Antibody Fv variants against a MoaF-like domain-containing protein

The target is a MoaF-like domain-containing protein from Alphaproteobacteria.

Target sequence: MSTETSFPFAGRTFEVDYGDLVATNAYAADKNSLTYEITGGPPKGATATVAFEWKELDGGNFVISWQEADGSTVVHVDNFEKGLSLSFFTTPKSDFYRLSGTLRALAVRK

Starting Fv, numbered sequentially along each chain: VH: QVQLVQSGAEVKKPGSSVKVSCKASGGNFDYYYFHWVRQAPGQGLEWIGRIRPSLGTTNYNQKFKGRATITADKSTSTAYMELSSLRSEDTAVYYCARKNDGDDNNVEYWGQGTLVTVSS VL: QIQLTQSPSSLSASVGDRVTITCSASSSVYFLYWYQQKPGKAPKAWIYYGDNLGSGVPSRFSGSGSGTDYTLTISSLQPEDFATYYCQQSQNNTRTFGGGTKVEIK

This is the structural model for those sequences.
Amino acid sequence: MSTETSFPFAGRTFEVDYGDLVATNAYAADKNSLTYEITGGPPKGATATVAFEWKELDGGNFVISWQEADGSTVVHVDNFEKGLSLSFFTTPKSDFYRLSGTLRALAVRK
Amino acid sequence: QVQLVQSGAEVKKPGSSVKVSCKASGGNFDYYYFHWVRQAPGQGLEWIGRIRPSLGTTNYNQKFKGRATITADKSTSTAYMELSSLRSEDTAVYYCARKNDGDDNNVEYWGQGTLVTVSS
Amino acid sequence: QIQLTQSPSSLSASVGDRVTITCSASSSVYFLYWYQQKPGKAPKAWIYYGDNLGSGVPSRFSGSGSGTDYTLTISSLQPEDFATYYCQQSQNNTRTFGGGTKVEIK
């Protein structure tokens, strides 16, 4: 079961590109948390660190979910091999958004 | 200053193809998204698709999948849109546009438009 | 694909009038834009992200809304505001324009 194993992409950073919303997701090496930064779209430069839960499905698809400090809920379905990402999020006011786009690994910077 | 200069007007026969160019200056061509939008006479705006030249990735309005091909040549800082199997309803002004990624996310640059007329 | 429905399709108004244009989406839209277009010209990005005015856009313009329902309002219409206004969404690496609202001199 995925709950008995480490997150396979721990310690890695990815770009997700949904068009007008572009972000980097940096997965912690030693715990199930990620730090994201908005690199395109508003608010550019915004960051947050969230604790996530994950489950691997067939076909290399990962369901990754977390809750924001404001109570928003976020679910991703990410395929790191195929470079595809879905994002589903619901705001505290019950607005529900569905985004799809691309996912790519970022090179380690020196 | 960023400028987008498009190729000149074209008259085409039904069933043929057209390739419109959009030369960008004054910025990093590879990083930005280049969009193609058309407007038939007296009609609204219609998004055709986009390209990110740095990655070569494209996205298309499903209406145009199979007929539209968007490409970019990084060495000349030029984006292209080719539309095949032309019909009279493809008569329109075709615009390219570039989205700025800086602190001025509300700044977009548009080309002057290219009239493509499809008539027998 | 997400469909955007603008209302009204056209309107006639006098200088000084308050004008409201609506844009309704078939499903929730995260980013919504408004464009102004004058005859023979390329569109201009007018309102970004639902409520942020573009550079040089007069303060009499405002945008509001979220989810599926958005509005553009002109508090006191001026002669230079007669144009066609389009809403546009950019979700799922695609873009869709509304049908446009033509604001004409009465």

All structures and binding effects described here are computed estimates, and none has been tested by experiment.

The first design makes the replacement L:Ser90→Glu in CDR-L3 (H: and L: mark the binder's heavy and light chains, and target residues have no prefix). The serine hydrogen-bonds to Asp20. The design ranks worse than the starting Fv, which remains the baseline. No reliable binding pose emerges, plausibly because a longer, acidic side chain both crowds and repels Asp20.

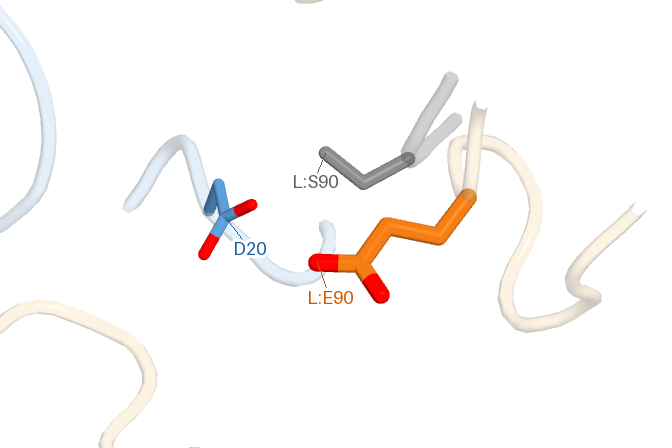
L:Ser90→Glu beside Asp20, with the old side chain in gray, the new one in orange and target residues in blue. These views use one predicted model apiece and draw its polar contacts as dashes; the text follows the consensus of the predictions, so the two can differ.

H:Lys99→Trp replaces a CDR-H3 lysine that forms a salt bridge with Asp20. The ranking is about the same, so the baseline stands. The tryptophan finds no steady contact, H:Asp101 sits near the like-charged Asp20, and L:Tyr33 stops packing against Asp20. A new backbone hydrogen bond between H:Gly102 and Gly19 may offset these costs.

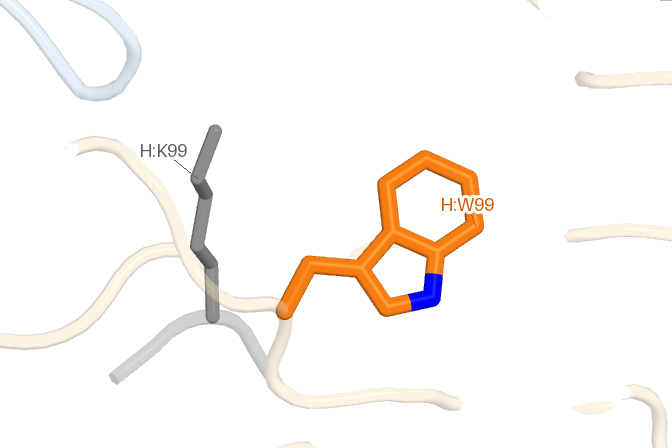
H:Lys99→Trp, with the old binder laid onto the new pose and no target residue near enough to draw.

L:Ser90→His + L:Asn92→Glu changes the serine bonded to Asp20 and a CDR-L3 asparagine that rests on Leu99 and hydrogen-bonds to the Ser100 backbone. The pair comes out behind in the prediction and is dropped. The binder cannot be placed with confidence, and this design alone cannot show which replacement is responsible.

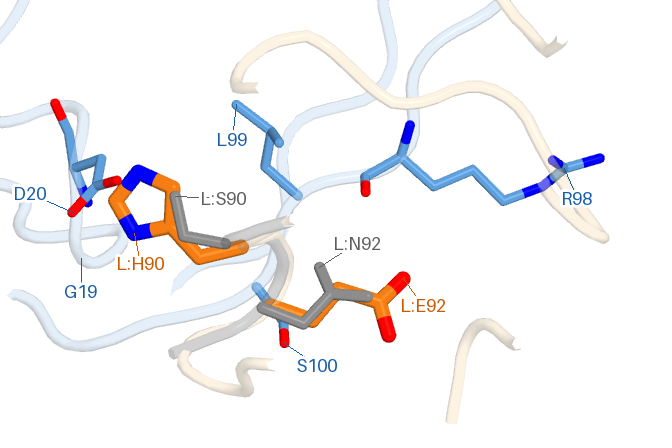
L:Ser90→His + L:Asn92→Glu laid onto the earlier design's pose, with Gly19, Asp20, Arg98, Leu99 and Ser100.

L:Ser90→His alone changes the same partner of Asp20 while keeping L:Asn92. It underperforms the baseline in silico, again without a dependable pose. Histidine is therefore enough to do harm, and since it carries no negative charge, bulk is the likelier problem.

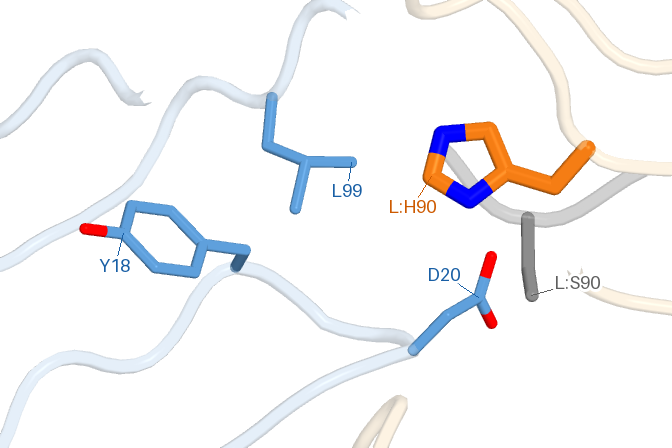
L:Ser90→His with Tyr18, Asp20 and Leu99.

L:Asn93→Gln lengthens a CDR-L3 side chain that lies against Tyr18 and hydrogen-bonds to the backbone of Gly19 and Ser100. This design ranks better and becomes the baseline. The glutamine packs against Asp17, Tyr18 and Gly101, hydrogen-bonds to Thr102 and the Asp17 backbone, and pairs its own backbone with that of Tyr18. Elsewhere, H:Arg50 gains a salt bridge to Asp17 and L:Asn92 a backbone bond to Tyr18. The extra methylene probably lets the amide reach further along the target's strands.

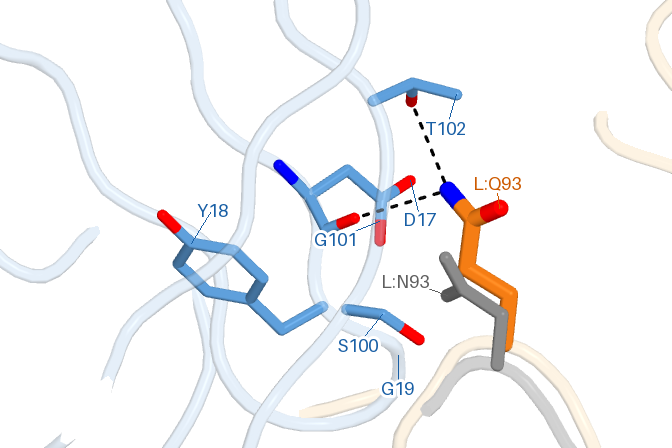
L:Asn93→Gln among Asp17, Tyr18, Gly19, Ser100, Gly101 and Thr102.

H:Arg52→Tyr replaces a CDR-H2 arginine that forms salt bridges with Glu15 and Asp17 while lying near the like-charged Arg104. The replacement is predicted to be very harmful and is discarded. Modeling gives no trustworthy pose, which suggests that a neutral ring cannot stand in for the arginine against these acids.

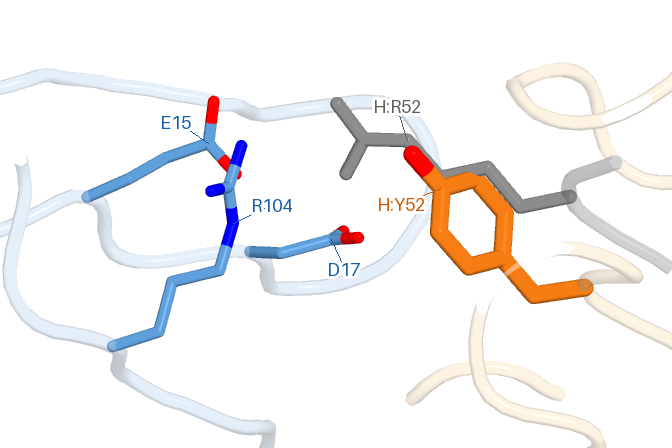
H:Arg52→Tyr with Glu15, Asp17 and Arg104.

H:Asp101→Leu + L:Ser90→Gly alters a CDR-H3 aspartate that only grazes Gly40, along with the serine that bonds to and packs against Asp20. The pair outperforms the baseline in silico, and both replacements are carried forward. The leucine packs against Val22, the glycine hydrogen-bonds to Asp20 through its backbone, and the H:Gly102 backbone gains a bond to Lys44. Trading an acid for a hydrophobic contact may help, as may making room for Asp20, but neither replacement is tested alone.

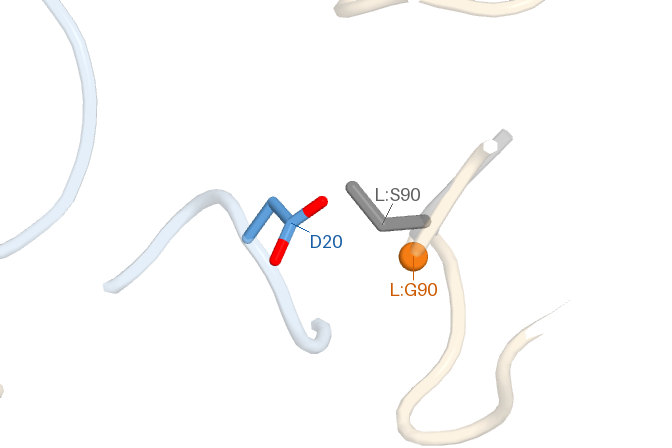
L:Ser90→Gly beside Asp20.

H:Arg52→Glu reverses the charge of the arginine paired with Glu15 and Asp17. The design ranks worse, so arginine stays. The glutamate holds no lasting contact, and L:Asn92 slips off Leu99. Lost charge pairing is the likely cost for both glutamate and tyrosine, though the contacts do not explain why tyrosine, on an earlier baseline, costs more.

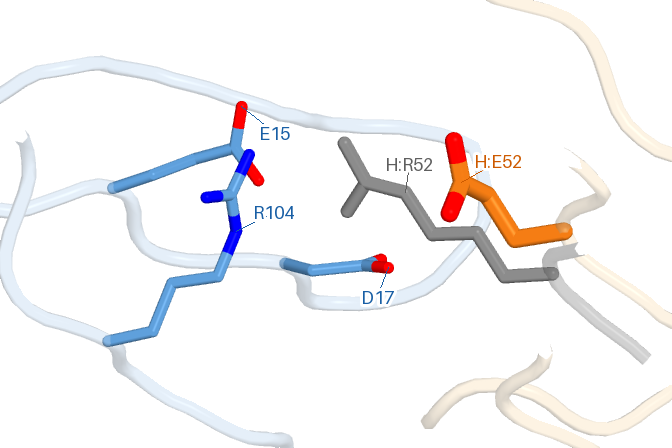
H:Arg52→Glu with Glu15, Asp17 and Arg104.

H:Asp103→Ser changes a CDR-H3 residue in marginal contact with Lys44. The prediction is essentially unchanged, and the baseline is kept. The serine is just as peripheral, and H:Gly102 loses its bond to Lys44, which therefore seems to matter little.

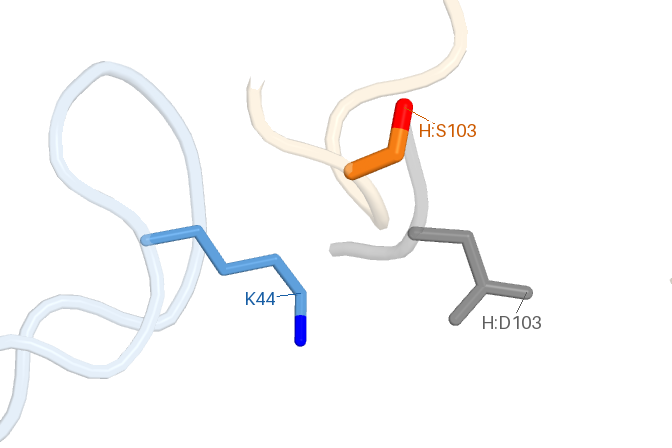
H:Asp103→Ser near Lys44.

L:Phe31→Arg replaces a CDR-L1 ring that lies against Asp20, Leu21, Gly41 and Pro42. It ranks level with the baseline and is not adopted. The arginine hydrogen-bonds to the backbone of Asp20 and Pro42, while the bond from H:Gly102 to Lys44 disappears. Polar contacts with these loops apparently make up for the lost packing.

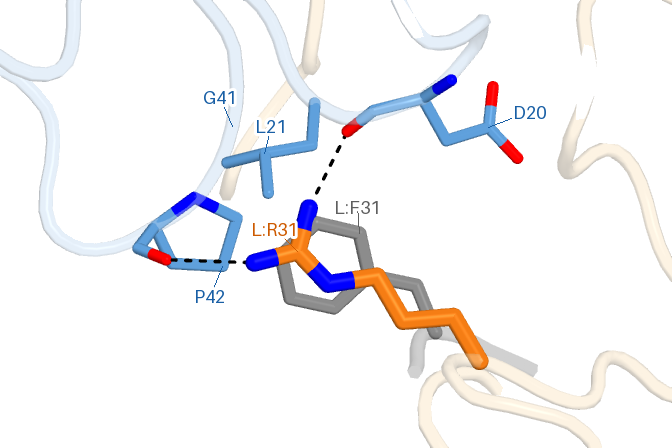
L:Phe31→Arg with Asp20, Leu21, Gly41 and Pro42.

H:Arg50→Asn replaces the CDR-H2 arginine that now forms a salt bridge with Asp17. The design comes out behind in the prediction and is set aside. The asparagine makes no stable contact. Although H:Tyr33 and H:Lys99 gain packing, L:Gly90 and L:Asn92 lose their backbone pairing with Asp20 and Tyr18, and L:Gln93 no longer packs against Asp17. The salt bridge may thus help keep CDR-L3 seated.

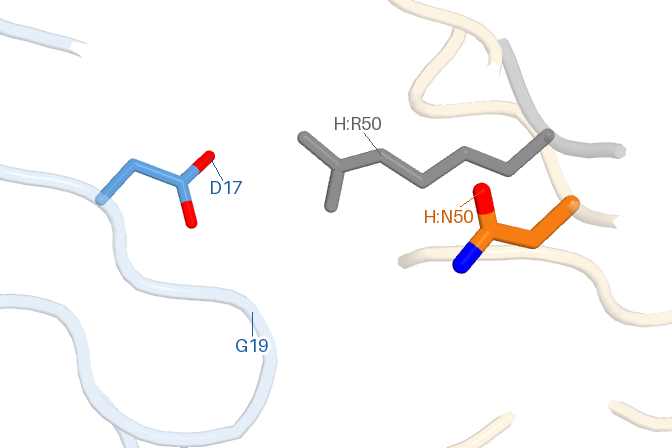
H:Arg50→Asn with Asp17 and Gly19.

L:Tyr30→Arg + L:Tyr49→Arg exchanges a CDR-L1 tyrosine touching Leu21, Phe89 and Tyr97 and a CDR-L2 tyrosine touching Pro42. The pair is predicted to be harmless but brings no gain, so the tyrosines remain. L:Arg30 keeps only the Tyr97 contact, and L:Arg49 still meets Pro42. Arginine's long, flat-ended side chain can probably supply part of a ring's packing.

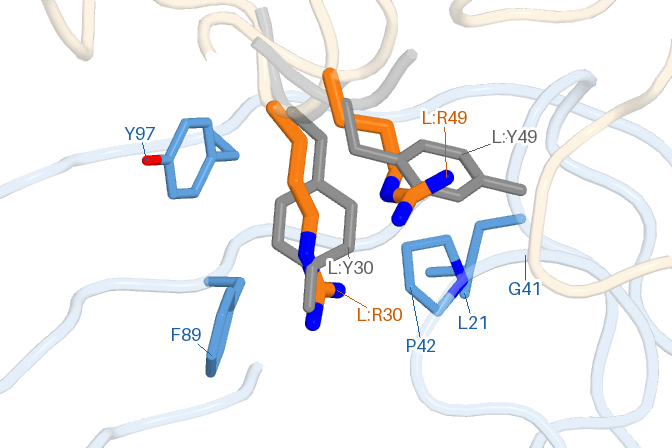
L:Tyr30→Arg + L:Tyr49→Arg with Leu21, Gly41, Pro42, Phe89 and Tyr97.

L:Val29→Ile + L:Tyr49→Val changes a CDR-L1 valine that brushes Tyr97 and the tyrosine on Pro42. The result is roughly a tie, leaving the baseline in place. Both new side chains scarcely reach those partners. L:Ser28 loses its packing with Tyr97, L:Tyr30 leaves Phe89, and L:Asn92 loses its backbone bond to Tyr18. The contacts do not explain why these losses are tolerated.

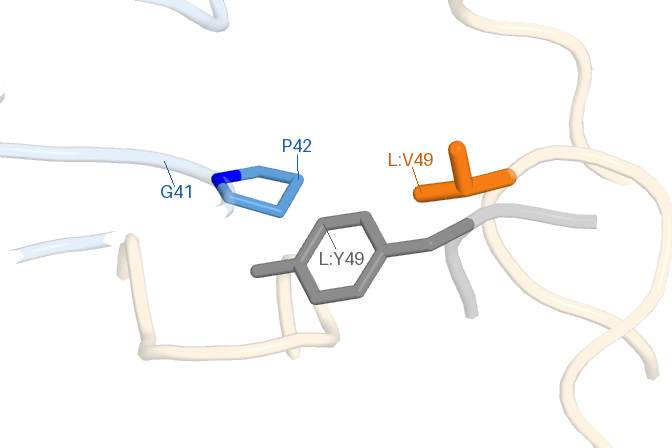
L:Tyr49→Val with Gly41 and Pro42.

L:Gly90→Arg adds a long, basic side chain where the glycine backbone bonds to Asp20. It underperforms in silico, and glycine is retained. The arginine does pack against Asp20 and form a salt bridge with it, but the backbone bonds go, as does the packing of L:Tyr33 against Asp20. Taken with glutamate and histidine, this suggests that size matters more than charge here.

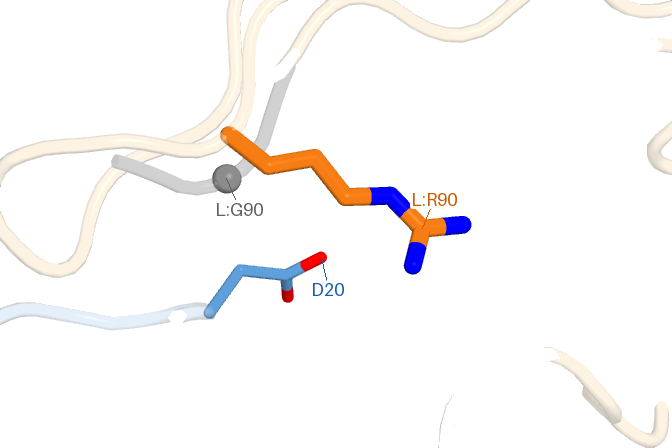
L:Gly90→Arg beside Asp20.

H:Leu55→Ile alters a CDR-H2 residue resting against Arg104. The ranking hardly moves, and leucine stays. Isoleucine makes the same contact, as might be expected of a similarly sized hydrophobic side chain.

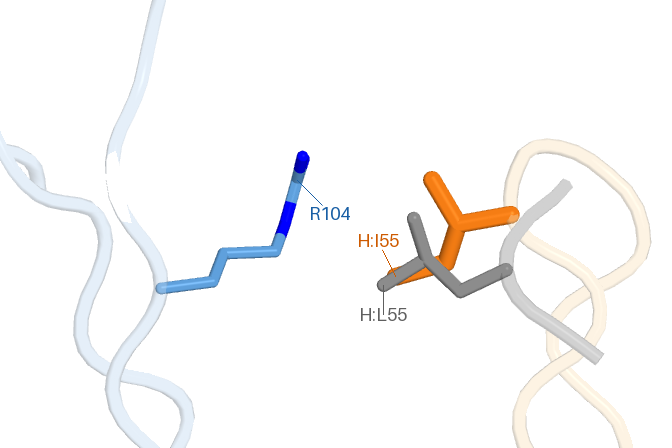
H:Leu55→Ile beside Arg104.

H:Lys99→His + L:Asn92→Val replaces the lysine paired with Asp20 and the asparagine that contacts Tyr18, Leu99 and Ser100. The design comes out even in the prediction and is not carried forward. Histidine packs against Asp20, while valine keeps the backbone bond to Tyr18 and lies against Leu99 and Ser100. Packing may compensate for the lost salt bridge and Ser100 hydrogen bond.

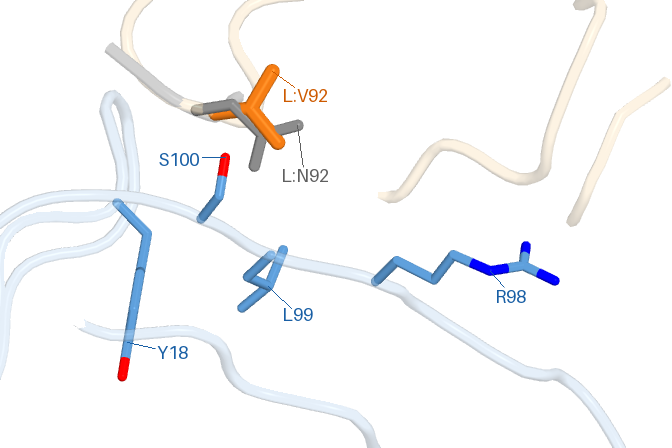
L:Asn92→Val with Tyr18, Arg98, Leu99 and Ser100.

H:Tyr33→Phe removes the hydroxyl from a CDR-H1 tyrosine that hydrogen-bonds to Asp17. The design ranks far better and becomes the baseline. The ring now packs against Val22, L:Tyr49 reaches Gly41, and new hydrogen bonds join L:Gln88 to Asp20 and the framework residue L:Ser66 to Asp95. Meanwhile H:Arg52 loses its salt bridge to Asp17, L:Tyr33 its bond to Asp20, and L:Asn92 its packing with Leu99. Without the hydroxyl, the ring may be free to settle on a hydrophobic patch, shifting the fit of both chains.

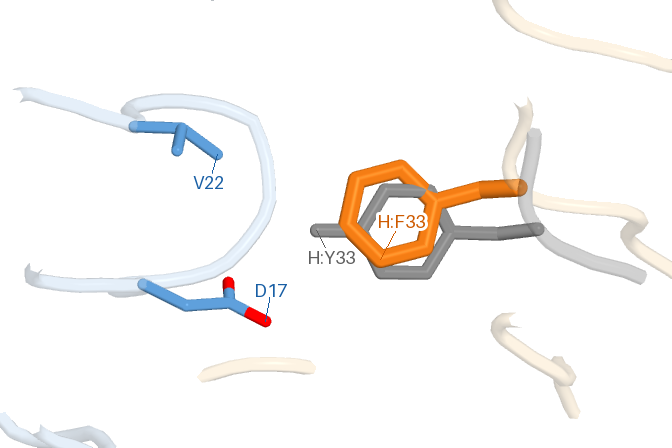
H:Tyr33→Phe with Asp17 and Val22.

L:Tyr49→Pro replaces the ring lying against Gly41 and Pro42. It is predicted to be neutral, so the baseline holds. Proline keeps the Pro42 contact, and H:Lys99 trades its salt bridge with Asp20 for packing. As the designs with arginine and valine also suggest, this position seems undemanding.

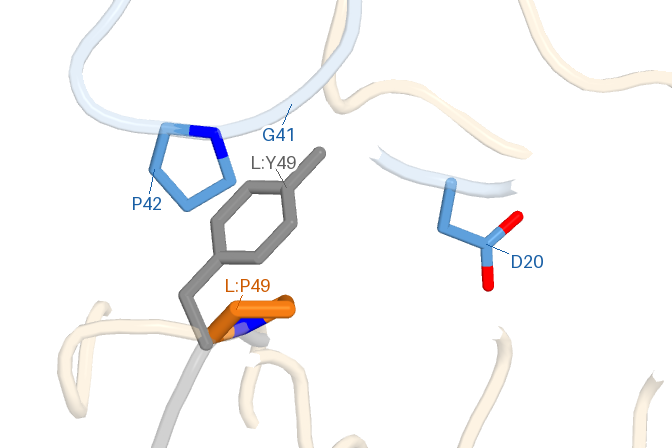
L:Tyr49→Pro with Asp20, Gly41 and Pro42.

The best design overall carries H:Tyr33→Phe + H:Asp101→Leu + L:Ser90→Gly + L:Asn93→Gln. It ranks far better than the starting Fv, and its interface is modeled with confidence.

Final sequence: VH: QVQLVQSGAEVKKPGSSVKVSCKASGGNFDYYFFHWVRQAPGQGLEWIGRIRPSLGTTNYNQKFKGRATITADKSTSTAYMELSSLRSEDTAVYYCARKNLGDDNNVEYWGQGTLVTVSS VL: QIQLTQSPSSLSASVGDRVTITCSASSSVYFLYWYQQKPGKAPKAWIYYGDNLGSGVPSRFSGSGSGTDYTLTISSLQPEDFATYYCQQGQNQTRTFGGGTKVEIK

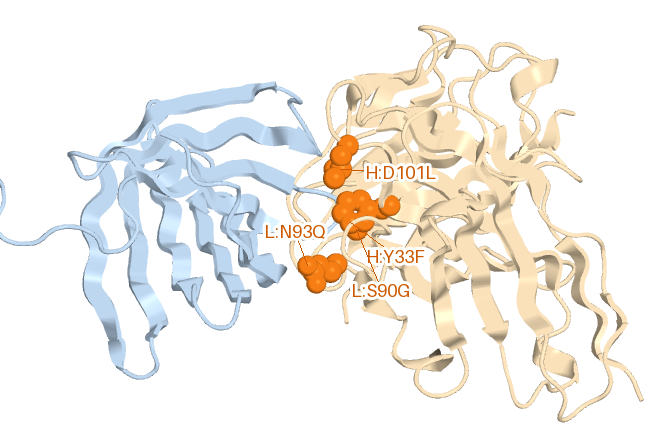
The whole final complex, with the target in pale blue, the binder in pale orange and side chains that differ from the start as orange spheres.

The predictions favor a binder whose CDR-L3 lies closely along Asp17 to Asp20 and Arg98 to Thr102, held largely by hydrogen bonds involving the backbone. That means glutamine at L:93 and a very small residue at L:90, with L:Gln88 and L:Arg95 also engaging Asp20. They favor arginines at H:50 and H:52 to meet Asp17 and Glu15, and hydrophobic side chains against Val22: phenylalanine rather than tyrosine at H:33, and possibly leucine at H:101, whose benefit is seen only together with L:Gly90.

H:55, H:99, H:103, L:30, L:31 and L:49 accept the replacements tried with little predicted effect. What the predictions disfavor is bulk at L:90, whatever its charge and even when it adds a salt bridge, and the loss of either CDR-H2 arginine.